# Fitting a minibinder to a Streptomyces glycoside hydrolase family protein

A site that mixes nonpolar side chains with arginines poses an awkward chemical problem: a binder must cover the greasy surface without stranding charges away from water. Here that site belonged to a Streptomyces glycoside hydrolase family 13 N-terminal domain-containing protein, and the binder was a 76-residue design with two helices joined by a loop.

The target sequence, possibly a single domain: MRRPLRTAWRCEVTVDGLLVRAEPATTPTQALIWMRVSVRTLLYGFDAEDRDRTFRWLDHGQWEAVIRLRAGEPYAYTARAGGRVVDWSARPVRALPVATVTAIPCRGNPRCGTGRTR

The starting binder: QRERERTRRERELIALIQSLLDVLNRALKRIFEEEFPDDGDDDDADFDRLIRQMDRIADAFAEIMSRLIRRFLNSA

The two are predicted to dock like this:
Amino acid sequence: MRRPLRTAWRCEVTVDGLLVRAEPATTPTQALIWMRVSVRTLLYGFDAEDRDRTFRWLDHGQWEAVIRLRAGEPYAYTARAGGRVVDWSARPVRALPVATVTAIPCRGNPRCGTGRTR
Amino acid sequence: QRERERTRRERELIALIQSLLDVLNRALKRIFEEEFPDDGDDDDADFDRLIRQMDRIADAFAEIMSRLIRRFLNSA
């Protein structure tokens, strides 16, 4: 039986467009957990209104995120915090089930090839 | 100048926050791998318990770092 391509996720947290953290995830559950942890880690710096809104996302928006991520769709949550814009996202990426090092795109690099033995 | 000094301080705060989040991330990744040893193919494993455990760790870490996180987010 042929193995289908597996969907993996790239999870990112940015503040005003600056990448603060990026993590790979192999399942929608892993992606959600990393997003949730990133949100809870930063929410202590939010003003009370933004913090309350963020807690509502943790209680309600989280299940929506699971549904979308399980469908292979991207999901993002954006909050304002102290004049900054914080963006959490999880995007599907394609990954092979074999070793990840063999799937590196190498444009213009002949050594990073498929090992053709002609 | 004061603008150059402020920009340098902001970059230093960002780098510090990134370093602290990296430490937290490594600890959480270890716990997560213990719960999903085969790359987490089982989405039905004790999901609620894992979420509560990770929430508690994130809250404890953020409480320790709360002044730094607040300073960073409110430094604009």

However plausible they look, all structures and binding effects here were computed, not measured. A script chose the substitutions, and each candidate was built on the best design so far, the current lead, and compared with it.

## D55→R and I69→V

Together, D55→R and I69→V in binder helix 2 were predicted to be neutral and were not kept. Neither the start nor this candidate had a reliable placement on the target, leaving no contacts to interpret.

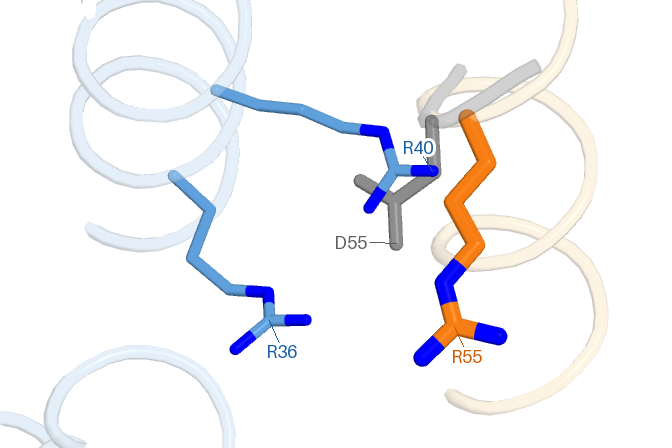
Binder D55→R with target R36 and R40, showing the old side chain in gray, the new one in orange and target residues in blue. Throughout, dashed lines are the polar contacts of just the one model drawn; the text follows the consensus of the predictions, so the two can differ.

## K29→V and D55→M

Predicted affinity fell with K29→V in helix 1 and D55→M in helix 2. Both replaced a charge with a nonpolar group, but without a dependable complex the cause remained unknown.

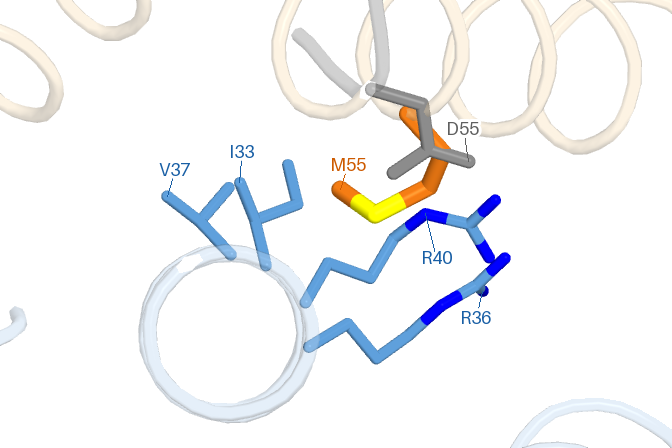
Binder D55→M with target I33, R36, V37 and R40.

## L24→Y and I51→W

Placing an aromatic ring on each helix, through L24→Y and I51→W, was predicted to be harmful. The binder's position remained uncertain, and the starting design stayed the current lead.

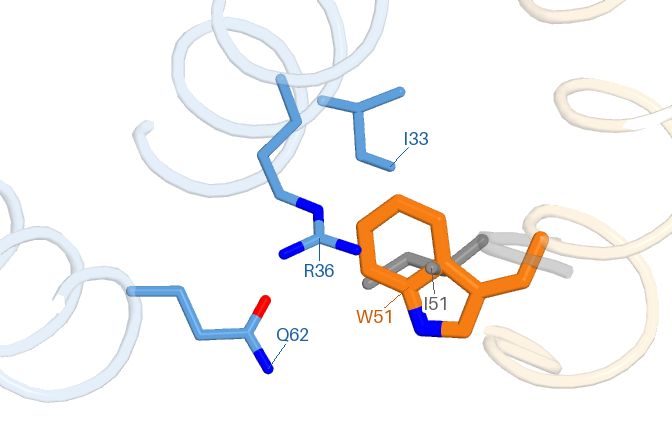
Binder I51→W with target I33, R36 and Q62.

## D59→E

D59→E in helix 2 left predicted affinity about the same. Lengthening the acid by one carbon produced no convincing binding arrangement, and the substitution was dropped.

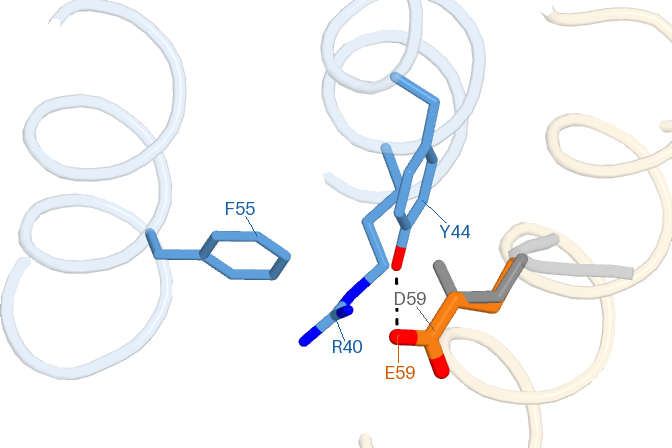
Binder D59→E with target R40, Y44 and F55.

## K29→R

With K29→R in helix 1, the candidate was more likely to bind, by the model, and became the current lead. A defined complex appeared, in which binder R29 formed a salt bridge with target E23 and a hydrogen bond to the backbone of target P24. Arginine's broad guanidinium group may have engaged both partners more readily than lysine's amine.

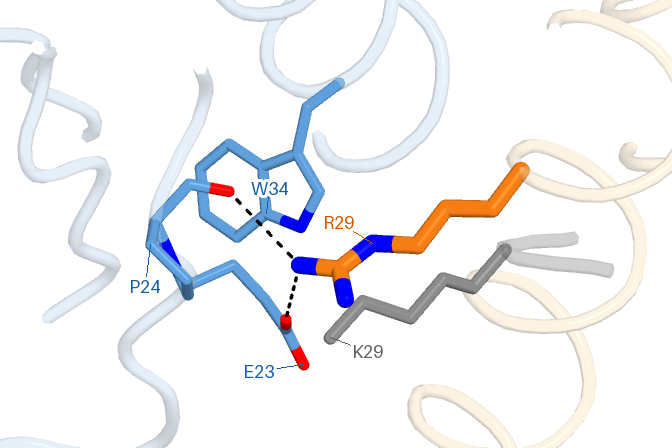
Binder K29→R with target E23, P24 and W34.

## N25→M and F47→M

N25→M in helix 1 and F47→M in helix 2 were predicted to be beneficial and were carried forward. Binder N25 had hydrogen-bonded to target E23 and W34, whereas methionine lay against both and target R21. Binder M47 kept phenylalanine's contact with target T29 but lost L32 and V66. Binder L28 also reached target W34, so better coverage of that ring may have contributed, though neither substitution was tested alone.

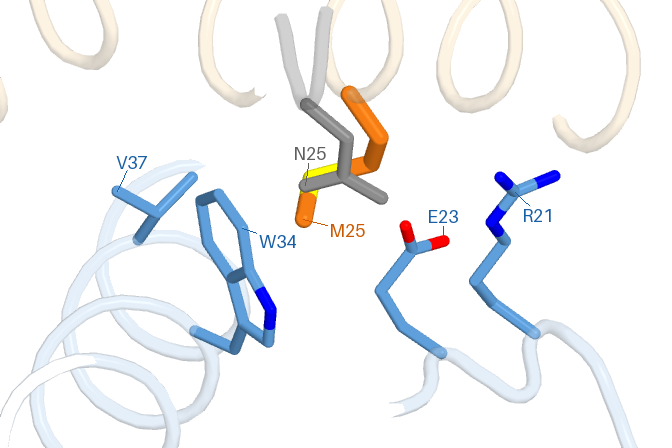
Binder N25→M with target R21, E23, W34 and V37.

## R29→Y and D55→Y

Predicted affinity fell sharply with R29→Y and D55→Y, one on each helix. Binder R29 had paired with target E23, and binder D55 with target R36 and R40. Uncharged tyrosines could not replace those salt bridges, which may explain why the binder no longer had a reliable position.

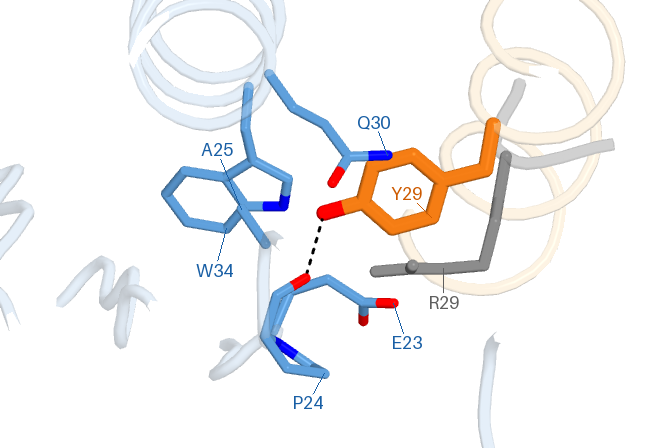
Binder R29→Y with target E23, P24, Q30 and W34.

## M47→A and D59→P

The helix 2 pair M47→A and D59→P was predicted to be strongly deleterious. Binder M47 had touched target T29, while binder D59 had formed a salt bridge with target R40 and a hydrogen bond with target Y44. No trustworthy complex remained. Proline, lacking a backbone NH, may also have disrupted the helix.

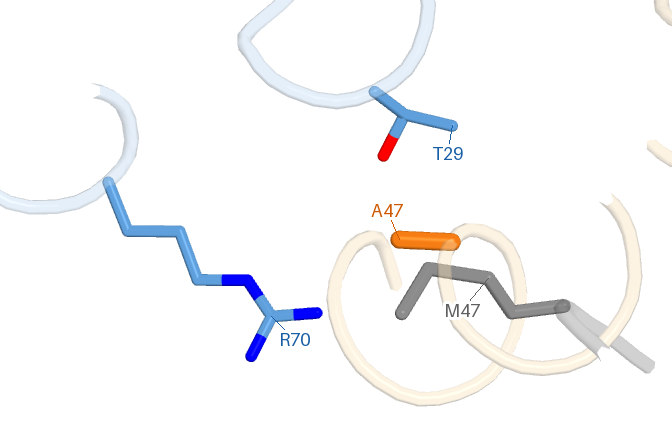
Binder M47→A with target T29 and R70.

## D55→N and L73→E

D55→N and L73→E, both in helix 2, made binding far less likely, by the model. Binder N55 still rested against target R40 but lost the salt bridges to it and R36. Binder E73 paired with target R84 but gave up leucine's packing against target F46, and the binder shifted. The new salt bridge apparently could not repay these losses.

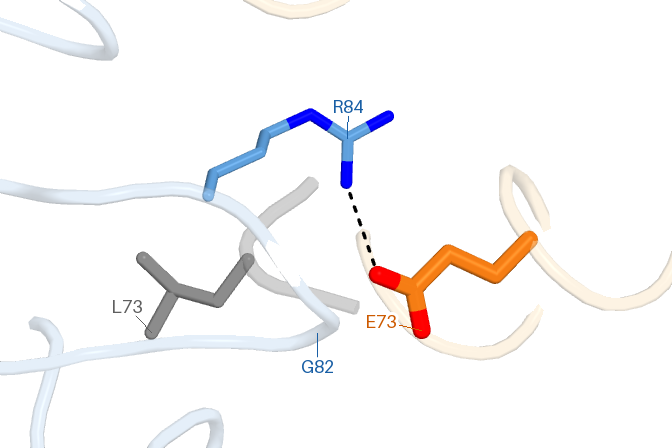
Binder L73→E with target G82 and R84, the old binder overlaid on the new pose.

## F36→Y and F72→Y

Adding hydroxyls through F36→Y in the loop and F72→Y in helix 2 was predicted to be very harmful. Binder position 36 had no lasting target contact either way. Binder Y72 stayed against target R84 but lost a backbone hydrogen bond to it, along with packing against target V15. These modest changes did not fully explain so large a drop.

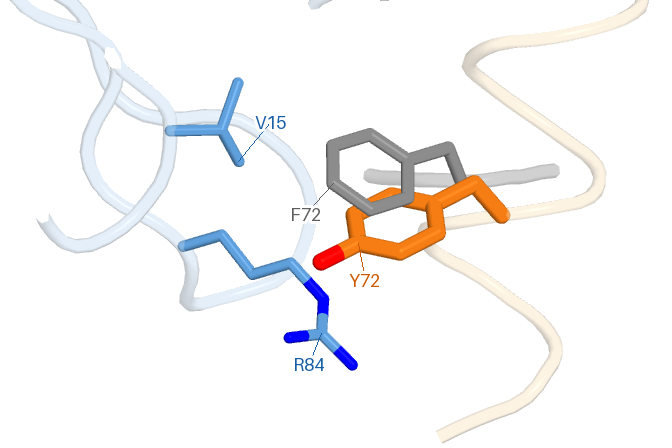
Binder F72→Y with target V15 and R84.

## N74→E and A76→L

At the binder's C-terminal end, N74→E and A76→L lowered predicted affinity. Position 74 only grazed the target before and after, while binder L76 added contact with target V15 and a backbone hydrogen bond to target R84. Losses elsewhere, including binder E10's salt bridge to that arginine, may have outweighed the gains.

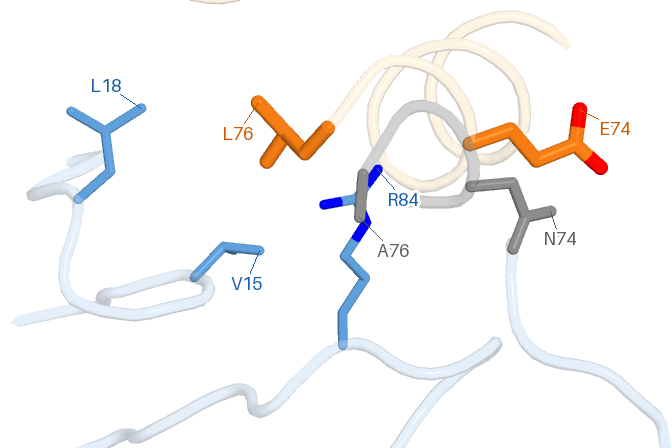
Binder A76→L and N74→E with target V15, L18 and R84, the old binder overlaid on the new pose.

## D59→W and A62→F

The candidate carrying D59→W and A62→F in helix 2 was much less likely to bind, by the model. Binder D59 had engaged target R40 and Y44, and the small binder A62 had sat against target T41 and Y44. Two bulky rings plausibly crowded this patch while removing a salt bridge, and no well-defined complex survived.

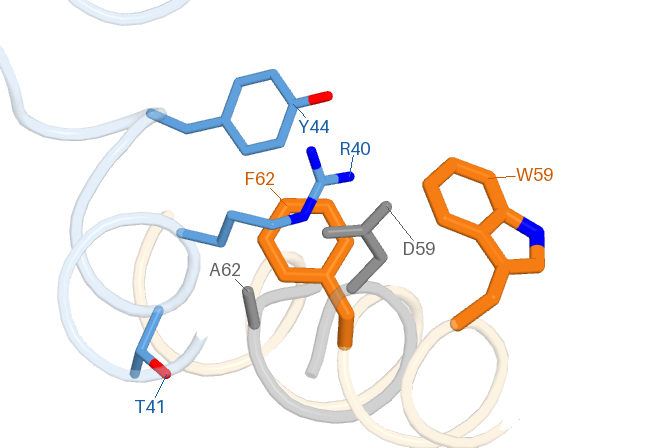
Binder A62→F and D59→W with target R40, T41 and Y44.

## M25→H and I69→R

M25→H in helix 1 and I69→R in helix 2 were predicted to be deleterious. Histidine restored hydrogen bonds to target E23 and W34 but lost target R21, while arginine kept target G45 and lost the nonpolar L42. The binder also shifted. Hydrogen bonds must compete with water, so the new ones may have offered little compensation.

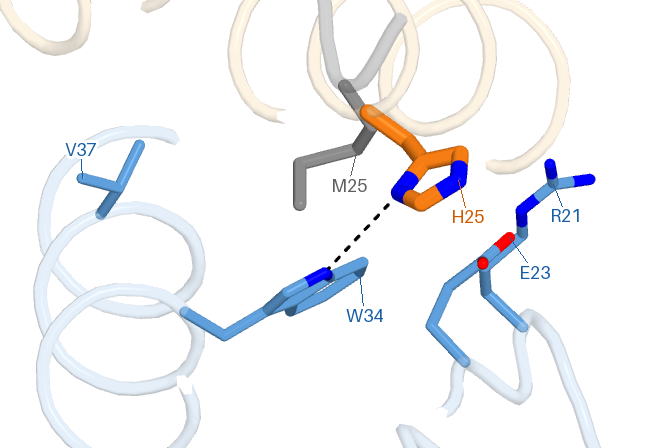
Binder M25→H with target R21, E23, W34 and V37.

## R29→Q and L73→F

Predicted affinity rose with R29→Q in helix 1 and L73→F in helix 2, and this candidate became the current lead. Glutamine gave up the salt bridge to target E23 and merely brushed the surface. Where leucine had met target F46 and R84, phenylalanine also reached L42, G45, A81 and V86. Filling this largely nonpolar patch may have outweighed the lost charge pair.

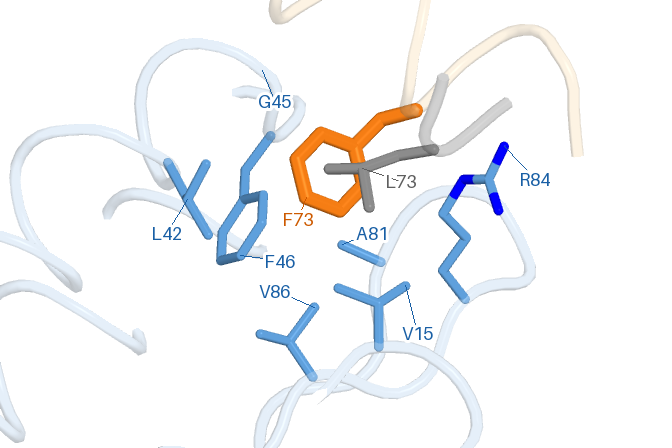
Binder L73→F with target L42, G45, F46, A81, R84 and V86.

## F32→Y and M54→F

F32→Y in helix 1 and M54→F in helix 2 were predicted to be helpful, and both were kept. Binder Y32 retained target Q30 and traded I33 for W34, while binder F54 retained target I33 and added W34. Both helices now touched that tryptophan, suggesting a benefit from aromatic packing.

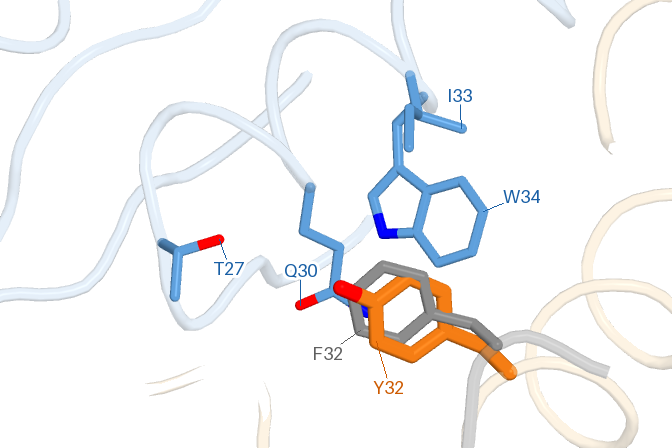
Binder F32→Y with target T27, Q30, I33 and W34.

## E10→L and I17→L

Two helix 1 substitutions, E10→L and I17→L, raised predicted affinity and joined the current lead. Binder E10 had paired with target R84 but also sat near the negative target D16. Leucine packed against target L18 and R84, probably relieving that repulsion. Binder position 17 made only glancing contacts before and after.

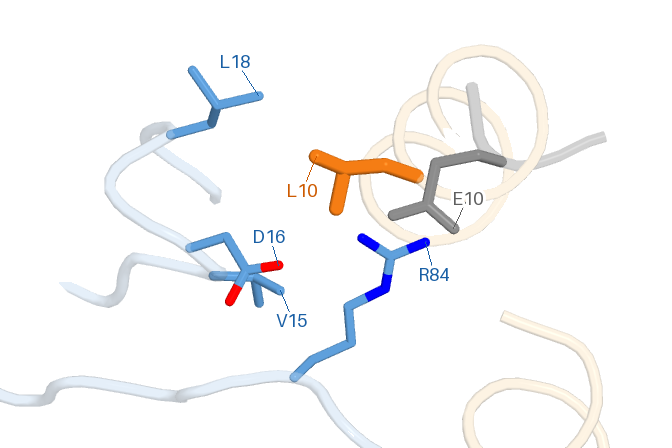
Binder E10→L with target V15, D16, L18 and R84.

## D41→P

D41→P in the loop was predicted to be severely harmful. The aspartate had no persistent target contact and proline only skimmed target T29, yet binder M47 lost its packing against target W63 and V66. A stiffer loop may have displaced the start of helix 2.

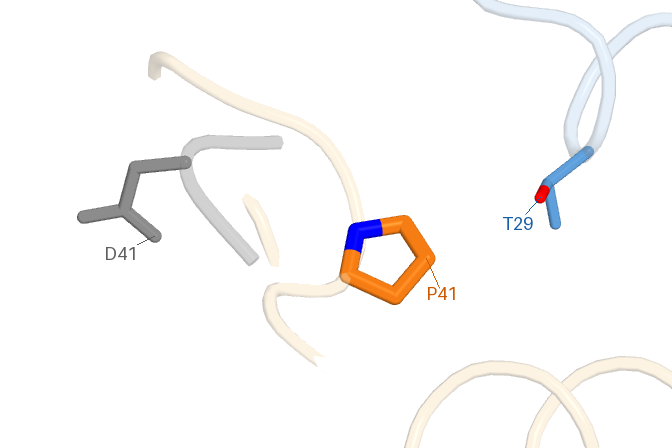
Binder D41→P with target T29, the old binder overlaid on the new pose.

## R6→F and I69→V

With R6→F in helix 1 and I69→V in helix 2, binding became more likely, by the model, and both were adopted. Binder R6 had made a backbone hydrogen bond to target R84 but brought two positive charges together. Phenylalanine instead lay against target G82 and R84. The binder shifted, and its position 69 moved from target L42 to Y44. Reduced repulsion was one plausible cause, though the substitutions' effects could not be separated.

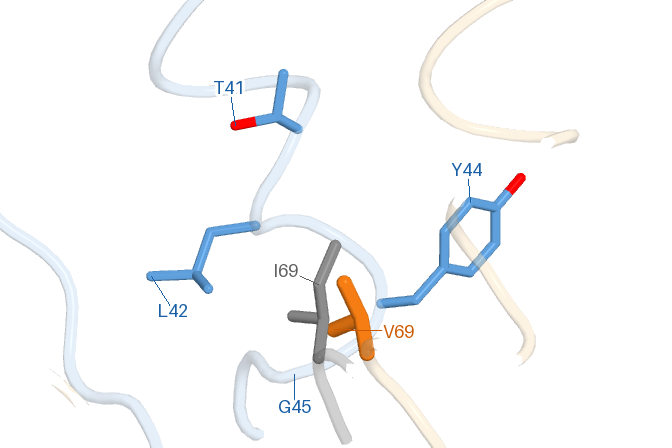
Binder I69→V with target T41, L42, Y44 and G45.

## L28→V and D39→R

L28→V in helix 1 and D39→R in the loop lowered predicted affinity and were discarded. Binder position 28 exchanged target Q30 and I33 for V37 as the binder moved. Binder D39 had formed salt bridges with target R3 and R6, whereas arginine found no stable partner, as might be expected near like charges.

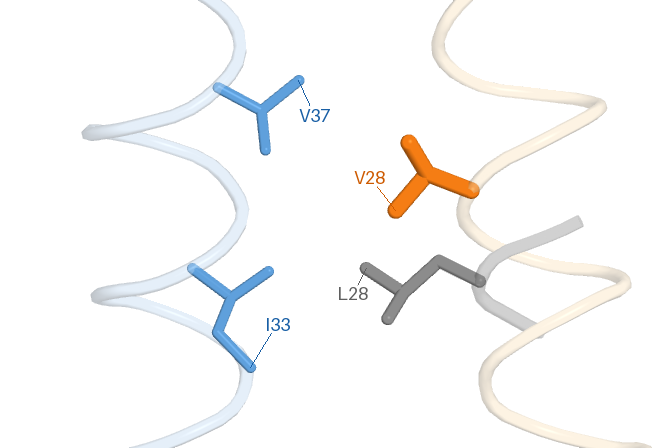
Binder L28→V with target I33 and V37, the old binder overlaid on the new pose.

## The final design

The best design carried R6→F, E10→L, I17→L, N25→M, K29→Q (by way of arginine), F32→Y, F47→M, M54→F, I69→V and L73→F. It had a confidently modelled interface and was predicted to be far more likely to bind than the start.

Its sequence: QREREFTRRLRELIALLQSLLDVLMRALQRIYEEEFPDDGDDDDADMDRLIRQFDRIADAFAEIMSRLVRRFFNSA

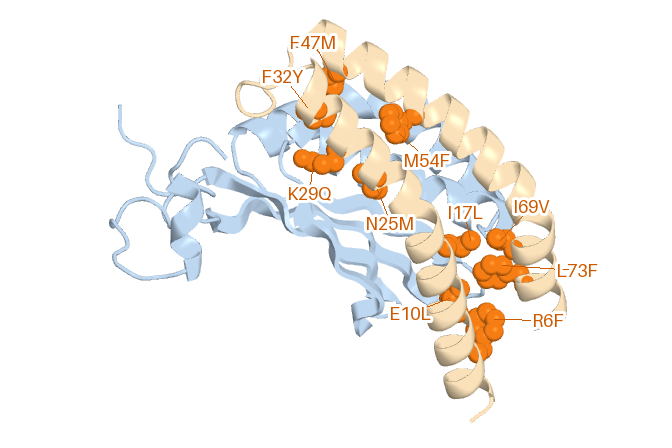
The final complex, with the target in pale blue, the binder in pale orange and side chains that differ from the start as orange spheres.

## What this target wants

The predictions favored a largely nonpolar face on binder helix 1: F6 and L10 beside target R84, I14 and L21 along the middle, M25 against target W34, and L28 against target I33. On helix 2 they favored binder F54 over target I33 and binder F73 near target L42 and G45, with binder M47 reaching target W63 and V66.

Acids suited the positions facing several target arginines, with binder D39 meeting target R3 and R6, binder D44 meeting target R70, and binder D55 meeting target R36 and R40. Binder Q18 supplied hydrogen bonds to target W34 and S38. Arginine at binder position 29 helped early but proved replaceable.

The predictions disfavored proline at binder positions 41 and 59, paired bulky rings at 59 and 62, charges at 6, 10, 69 and 73, and removing the acids at 39 and 55 once their salt bridges had formed. Most substitutions came in pairs, so these preferences for individual positions remain inferences.